Designing a minibinder against a TfoX/Sxy family protein

The binder covers a surface of strands and loops on a TfoX/Sxy family protein from a Chloroflexota bacterium, where methionines and aromatic rings lie among arginines and lysines.

Target: MAKSAGAPRGGSGWEKSPPELVRWFEAITSGIDGIERRQMFGYPAAFANGYMFTGLHQTNWVIRLPGDAFAELQSLGGRPFEPMAGRPMSGFLAFPPELVDGGAPALGPWLERALDYVRSLPPKESGRKSR

Starting design, a helical minibinder of 84 residues: GPSEEEVEEAVELVEEMAERFKEGGDMEYYFSLYYEPVDARLKRYGNPELVRRLRRLAEEDPEAASFYAEMASYAEDVWRERNQ

The two are predicted to dock like this:
């Protein structure tokens, strides 16, 4: 049955994030001062210094990391963030499910590393305004 | 509703984003130039015409078909929510 196995099965679109995952994301990020939370294509995302450093996409919790932390998370099972199959967005990984299951104690240190990273970058304005 | 020019601009940005995704790319560049502006226009200008155009692009471009289908679905969801 090849028609349901294809890569273009973003379904009739990207899957919604599970409500429990959204709730966890919002609870955990609400404890972080000095960030901006937005919706990006209907998914929650968090920004600091004008850069997205973490967010949800479909069933994944993704995070932006500098090279050493990126390699470390990848070795622990982090997977490339591919909003389009086969096209990884550089600098981003999806947490392995085991880390997400660990909640704030497991995710907090990673979020802190990502936040420190983007705060060390030159400040960036948001993208182009909508009309 | 949005003007024909606004719909055309939204379609053109989605097409540009699709071409960049095919090439791979720098997250910083994509995010600043396409990801946020496309999201903003689909949120603001989503309507049946924009949805139809994006679905046509999904049919015409097999490599980006799933991307265009998602953009169409998102635009349709936003439009339906706005018109409830």

Every structure and outcome here comes from computation rather than measurement. Each step mutates the binder and is compared with the working design, the best so far.

Q: If I introduce Glu70Met, does predicted binding go down?

A: No, it goes up, and Met70 enters the working design. On helix 4, glutamate touches target Gly13 and Trp14 and hydrogen-bonds to the Trp14 backbone. Methionine simply lies against Trp14, whose ring may favor a nonpolar neighbor. The pose also shifts, bringing binder Met17 onto target Phe41.

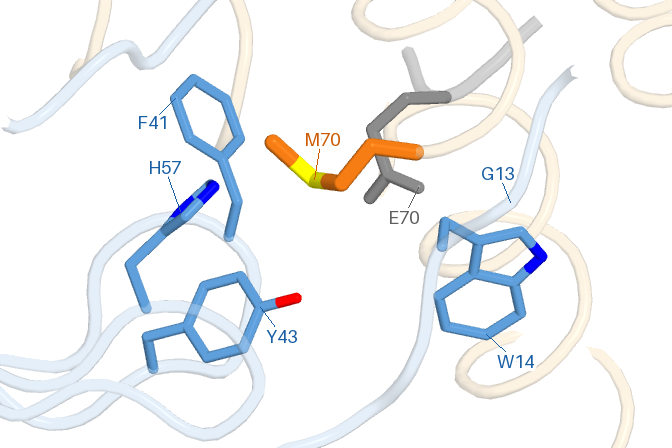
Glu70Met, with the old side chain gray, the new one orange and target residues including Gly13, Trp14 and Phe41 blue. Throughout, dashed lines are the polar contacts of just the one model drawn; some don't hold up in repeat predictions, and the text doesn't count them.

Q: Would Phe21Asn/Val38Ile/Leu42Ile/Tyr74Leu tighten or loosen the modelled grip?

A: Loosen it greatly. On helix 1, Asn21 keeps target Met84 but loses Pro83, while both isoleucines on helix 2 withdraw from target Phe41. Leu74 loses target Gly42. Thinner nonpolar packing may be responsible.

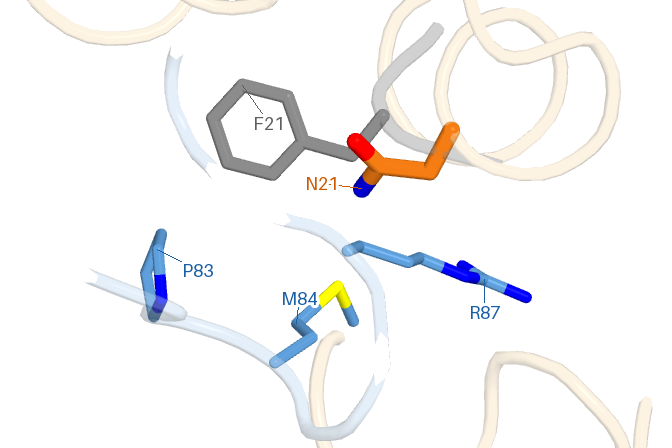
Phe21Asn beside target Pro83, Met84 and Arg87.

Q: How would you describe the predicted impact of Asp39Tyr?

A: Strongly negative. The helix 2 aspartate rests against target Phe41, whereas the variant cannot be placed reliably. A bulky ring may not fit here.

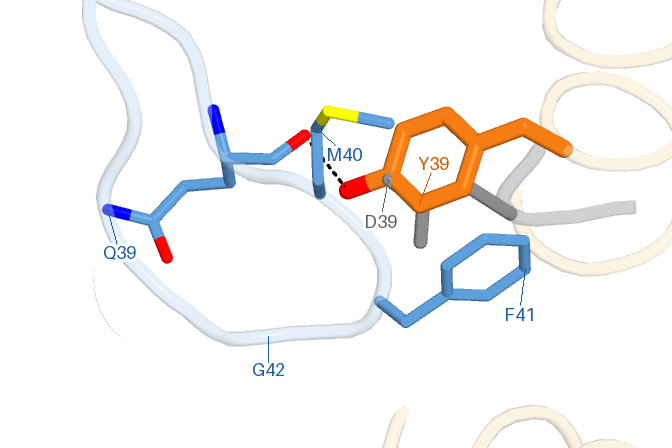
Asp39Tyr beside target Gln39, Met40 and Phe41.

Q: Should the Phe21Met/Asp77Asn variant bind worse than the working design?

A: No, it is predicted to bind far better, and both mutations are kept. Met21 retains target Pro83 and Met84, perhaps fitting them more easily than a rigid ring. On helix 4, Asn77 trades a salt bridge with target Lys16 for contact with Trp14. Neither mutation can be credited alone.

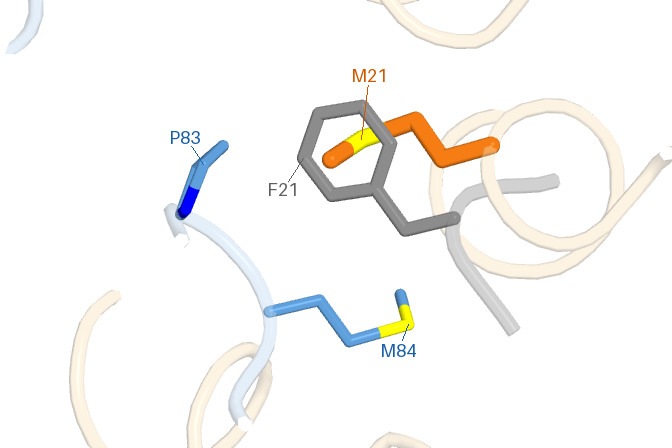
Phe21Met beside target Pro83 and Met84.

Q: Quick check on Met21Leu/Asp26Ser/Tyr35Asp/Glu63Gln: gain, loss, or wash?

A: A large predicted loss. Asp35 pairs with target Arg38 but surrenders the tyrosine's packing against Met40, Phe41 and Phe47. Leu21 leaves target Pro83 and Met84, Gln63 loses the salt bridge to target Arg87, and Ser26 only grazes the surface. The new charge pair apparently cannot compensate.

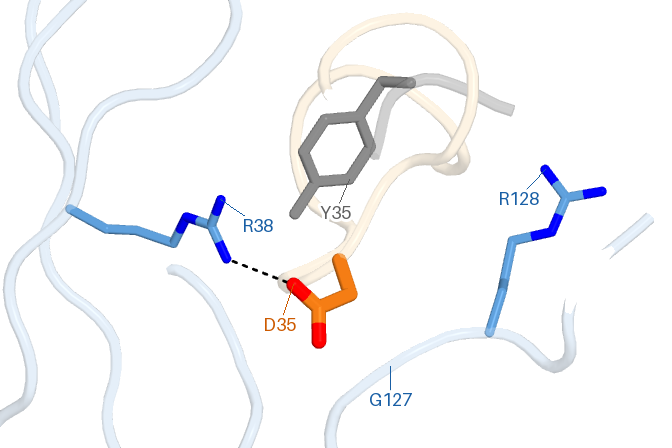
Tyr35Asp near target Arg38 and Arg128, with the old binder laid onto the new pose.

Q: If I introduce Met27Pro/Glu28Ala/Asp39Asn/Glu63Ala, does predicted binding fall?

A: Yes, sharply. Pro27 loses target Pro83, and the alanines remove salt bridges to target Arg64, Lys124 and Arg87. Asn39 preserves the hydrogen bond to the backbone of target Phe41, so the cost probably lies among the other mutations.

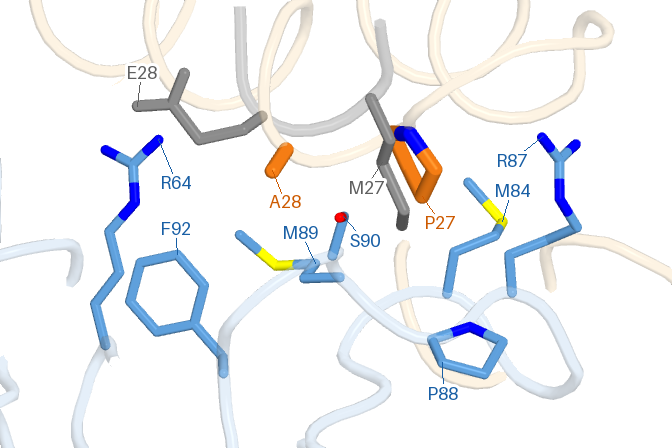
Glu28Ala and Met27Pro near target Arg64, Arg87 and Met89.

Q: Would Met21Phe/Glu28Gln/Leu42Val/Asn77Gly tighten or loosen the computed grip?

A: Loosen it greatly. No dependable pose emerges, so the new contacts are unknown. Undoing Met21, neutralizing Glu28 and placing a flexible glycine where Asn77 meets target Trp14 could each contribute.

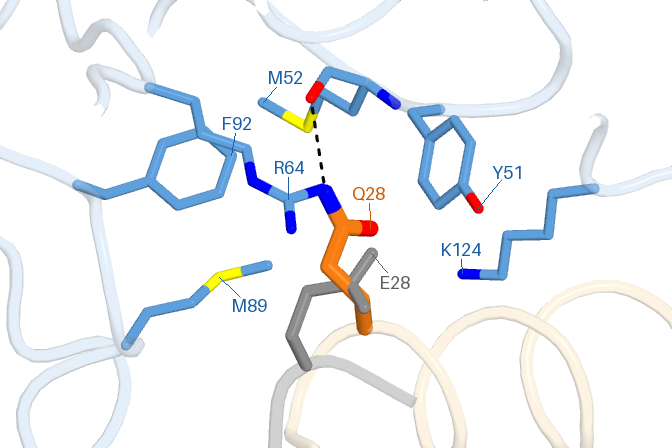
Glu28Gln near target Arg64, Met89 and Lys124.

Q: What impact is Ser32Asp expected to have?

A: A negative one. This helix 2 position exchanges a hydrogen bond to target Lys124 for a salt bridge, but the pose shifts and binder Met27 leaves target Pro83 and Arg87. The charge pair may come at the expense of nearby packing.

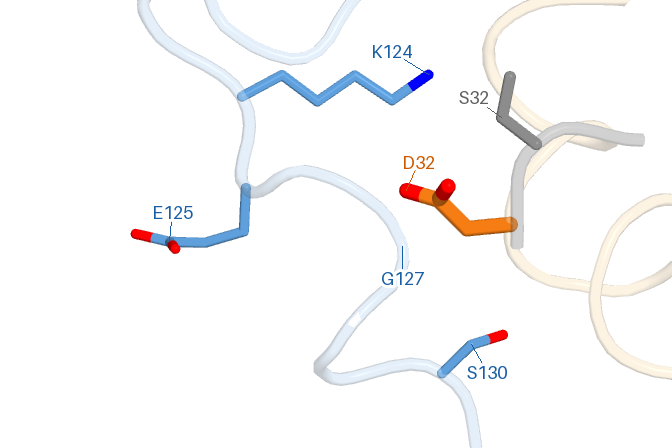
Ser32Asp beside target Lys124 and Glu125.

Q: Should Glu28Gln/Tyr35Phe/Glu63Gln/Tyr74Val bind worse than the working design?

A: Yes, far worse in the prediction. The glutamines give up salt bridges to target Arg64, Lys124 and Arg87. Phe35, lacking a hydroxyl, loses the hydrogen bond to target Arg38 and also leaves Phe47, while Val74 misses target Trp14. These losses plausibly add up.

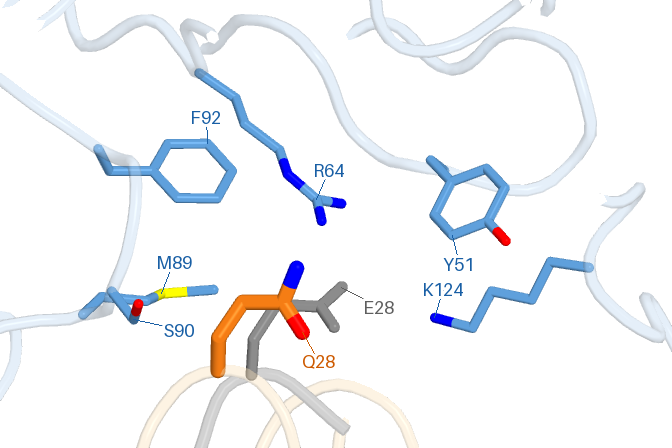
Glu28Gln among target Arg64, Phe92 and Lys124.

Q: Is Gly25Pro/Phe31Trp/Met70Gly/Tyr74Phe a gain, loss, or wash?

A: A predicted gain, and all four join the working design. On helix 2, Trp31 keeps target Met40, Phe41, Pro83 and Met89 and also reaches Trp14. Gly70 largely vacates that tryptophan, which binder Phe67 and Met71 now touch. Phe74 covers target Phe41 and Gly42, while Pro25, in a loop, makes no lasting contact. The larger ring at 31 and the space freed at 70 may cooperate.

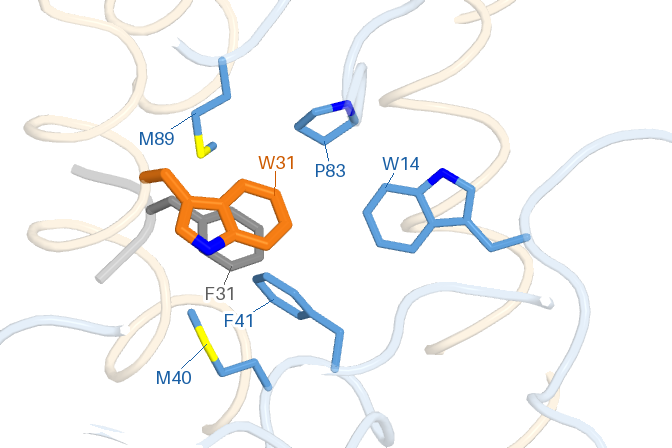
Phe31Trp among target Trp14, Met40, Phe41, Pro83 and Met89.

Q: If I introduce Met27Leu/Glu28Val/Trp31Met/Gly70Trp, does modelled binding go down?

A: Yes, steeply. Met31 merely brushes the patch that tryptophan fills, and Val28 cannot form salt bridges. Leu27 keeps the same partners, and Trp70 reaches target Phe41, Tyr43, His57 and Pro83, but that added bulk seems a poor substitute.

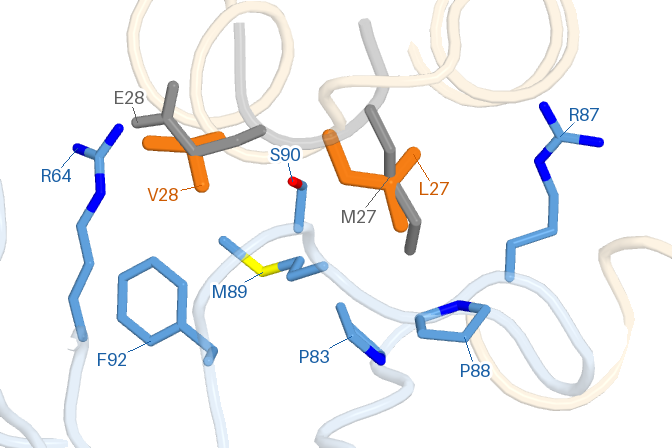
Met27Leu and Glu28Val near target Arg64, Pro83 and Met89.

Q: Would Met27Leu/Ala69Tyr tighten or loosen the predicted hold?

A: Loosen it. Leu27 swaps target Pro83 for Pro88, and binder Glu28 loses its bridge to target Lys124. Tyr69, like alanine, only skims the target's Trp14 loop. Branched leucine may fit less well than methionine, though it is not tested alone.

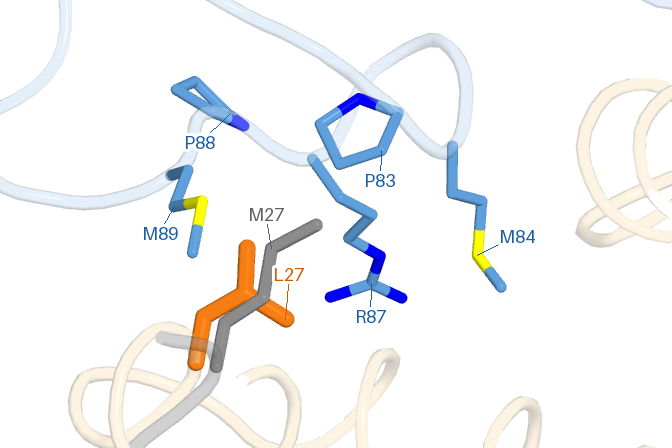
Met27Leu beside target Pro83, Arg87, Pro88 and Met89.

Q: How would you describe the computed impact of Met17Leu/Met21Tyr/Tyr35Pro/Arg80Tyr?

A: Strongly negative. Tyr21 spreads further along the target's Met84 loop, but Leu17 loses target Phe41, and Pro35 abandons target Arg38, Met40, Phe41 and Phe47. Proline may also distort helix 2. Position 80 stays off the interface.

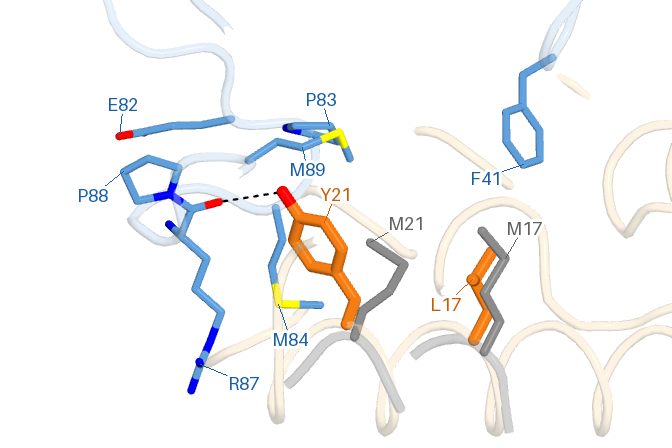
Met21Tyr and Met17Leu near target Phe41, Met84 and Arg87.

Q: Should Pro37Gly/Arg41Tyr bind worse than the working design?

A: No, it is predicted to bind about the same, so it is not adopted. Neither original residue engages the target steadily. Tyr41 now meets target Ser130 and Arg131, and Gly37 grazes target Lys129. That chain end may be too mobile to reward contact.

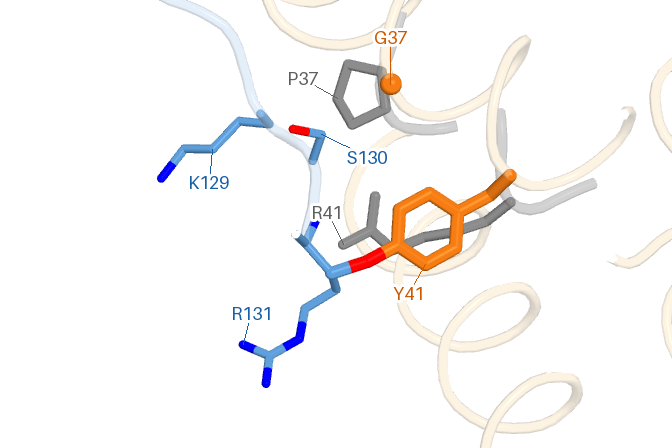
Arg41Tyr and Pro37Gly near target Lys129, Ser130 and Arg131.

Q: Quick check on Glu28Ala/Trp31Phe/Glu36Asp/Asp39Gln: gain, loss, or wash?

A: A predicted wash, and the working design stands. Salt bridges to target Arg64, Lys124 and Arg38 disappear, and Phe31 loses target Trp14. Binder Gln39 keeps the hydrogen bond to the target backbone at Phe41 and adds another at target Gln39. That may compensate, but the contacts do not fully explain the tolerance.

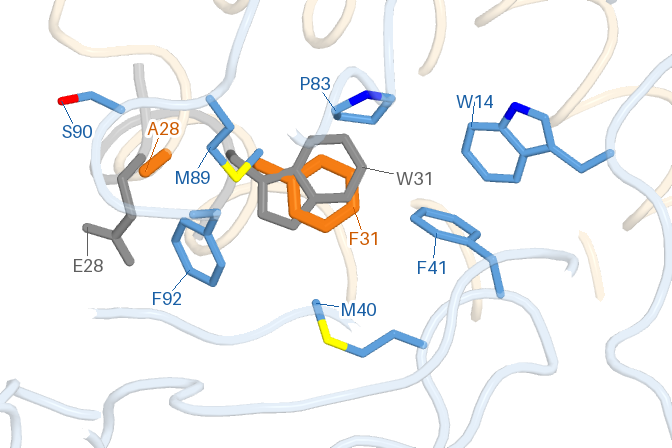
Trp31Phe and Glu28Ala near target Trp14, Phe41 and Met89.

Q: If I introduce Lys22Ile/Glu36Asp/Phe74Trp/Glu81Lys, does predicted binding decline?

A: Yes, it drops. Ile22 loses a backbone hydrogen bond to target Arg87, and Trp74 loses target Gly42, although Asp36 still pairs with target Arg38. Lys81 breaks the salt bridge with target Lys16 and may repel it.

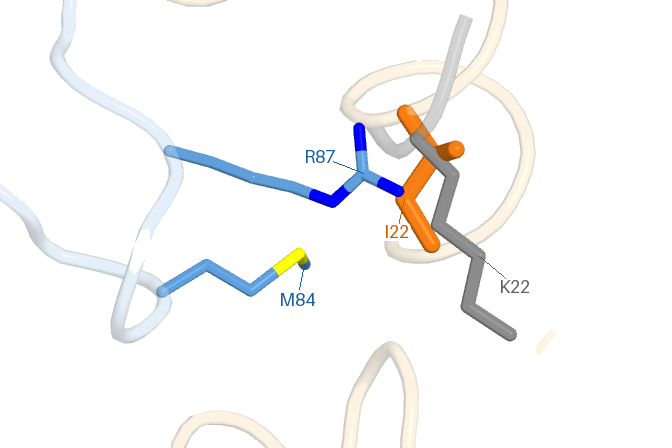
Lys22Ile beside target Met84 and Arg87.

Q: Would Phe74Thr tighten or loosen the modelled grip?

A: Neither, likely, so Phe74 stays. Threonine loses target Gly42 but still touches Phe41, which binder Leu42 now also meets. A ring appears unnecessary here.

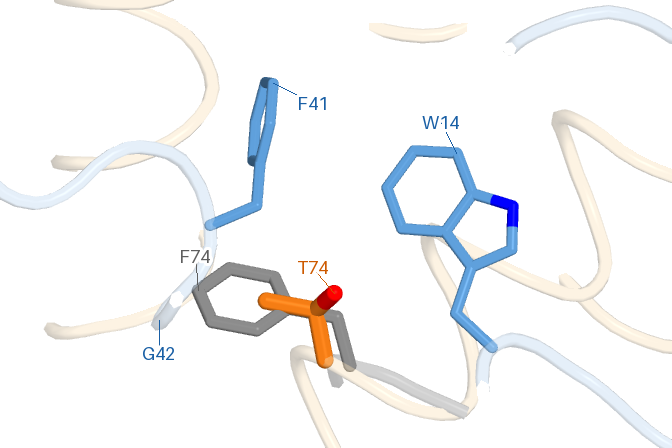
Phe74Thr beside target Trp14, Phe41 and Gly42.

The best design carries Phe21Met/Gly25Pro/Phe31Trp/Glu70Gly/Tyr74Phe/Asp77Asn. It has a confidently modelled interface and is predicted to bind far better than the start.

Final design: GPSEEEVEEAVELVEEMAERMKEGPDMEYYWSLYYEPVDARLKRYGNPELVRRLRRLAEEDPEAASFYAGMASFAENVWRERNQ

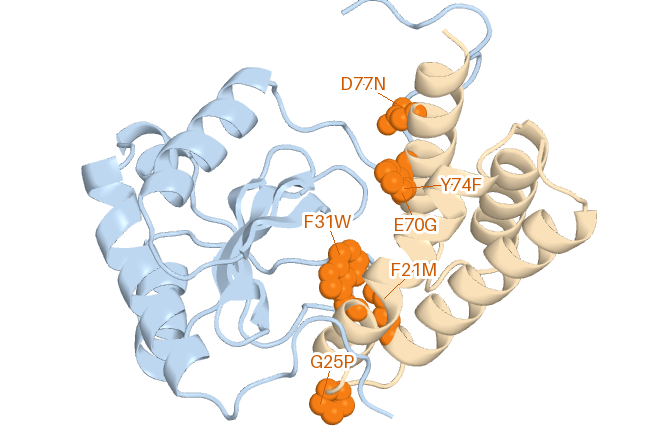
The final complex, with the target pale blue, the binder pale orange and side chains that differ from the start as orange spheres.

The predictions favor nonpolar cover over target Trp14, Met40, Phe41, Pro83, Met84 and Met89. On the binder, that means an aromatic ring at 31, tyrosine at 35 and flexible methionines at 21 and 27, though this evidence comes from combined mutations. Position 39 suits a polar side chain, aspartate or glutamine, that can hydrogen-bond to the target backbone. Position 70 does better with methionine than glutamate and accepts glycine alongside Trp31, while 74 needs no ring.

Around that core, binder Glu28, Glu36, Glu63 and Glu81 meet the target's positive charges. The bridges from 28 and 36 are dispensable in at least one combination, whereas every variant replacing Glu63 or Glu81 fares worse. The predictions argue against tyrosine at 39, aspartate at 32, and giving up central packing for new contacts at the edges.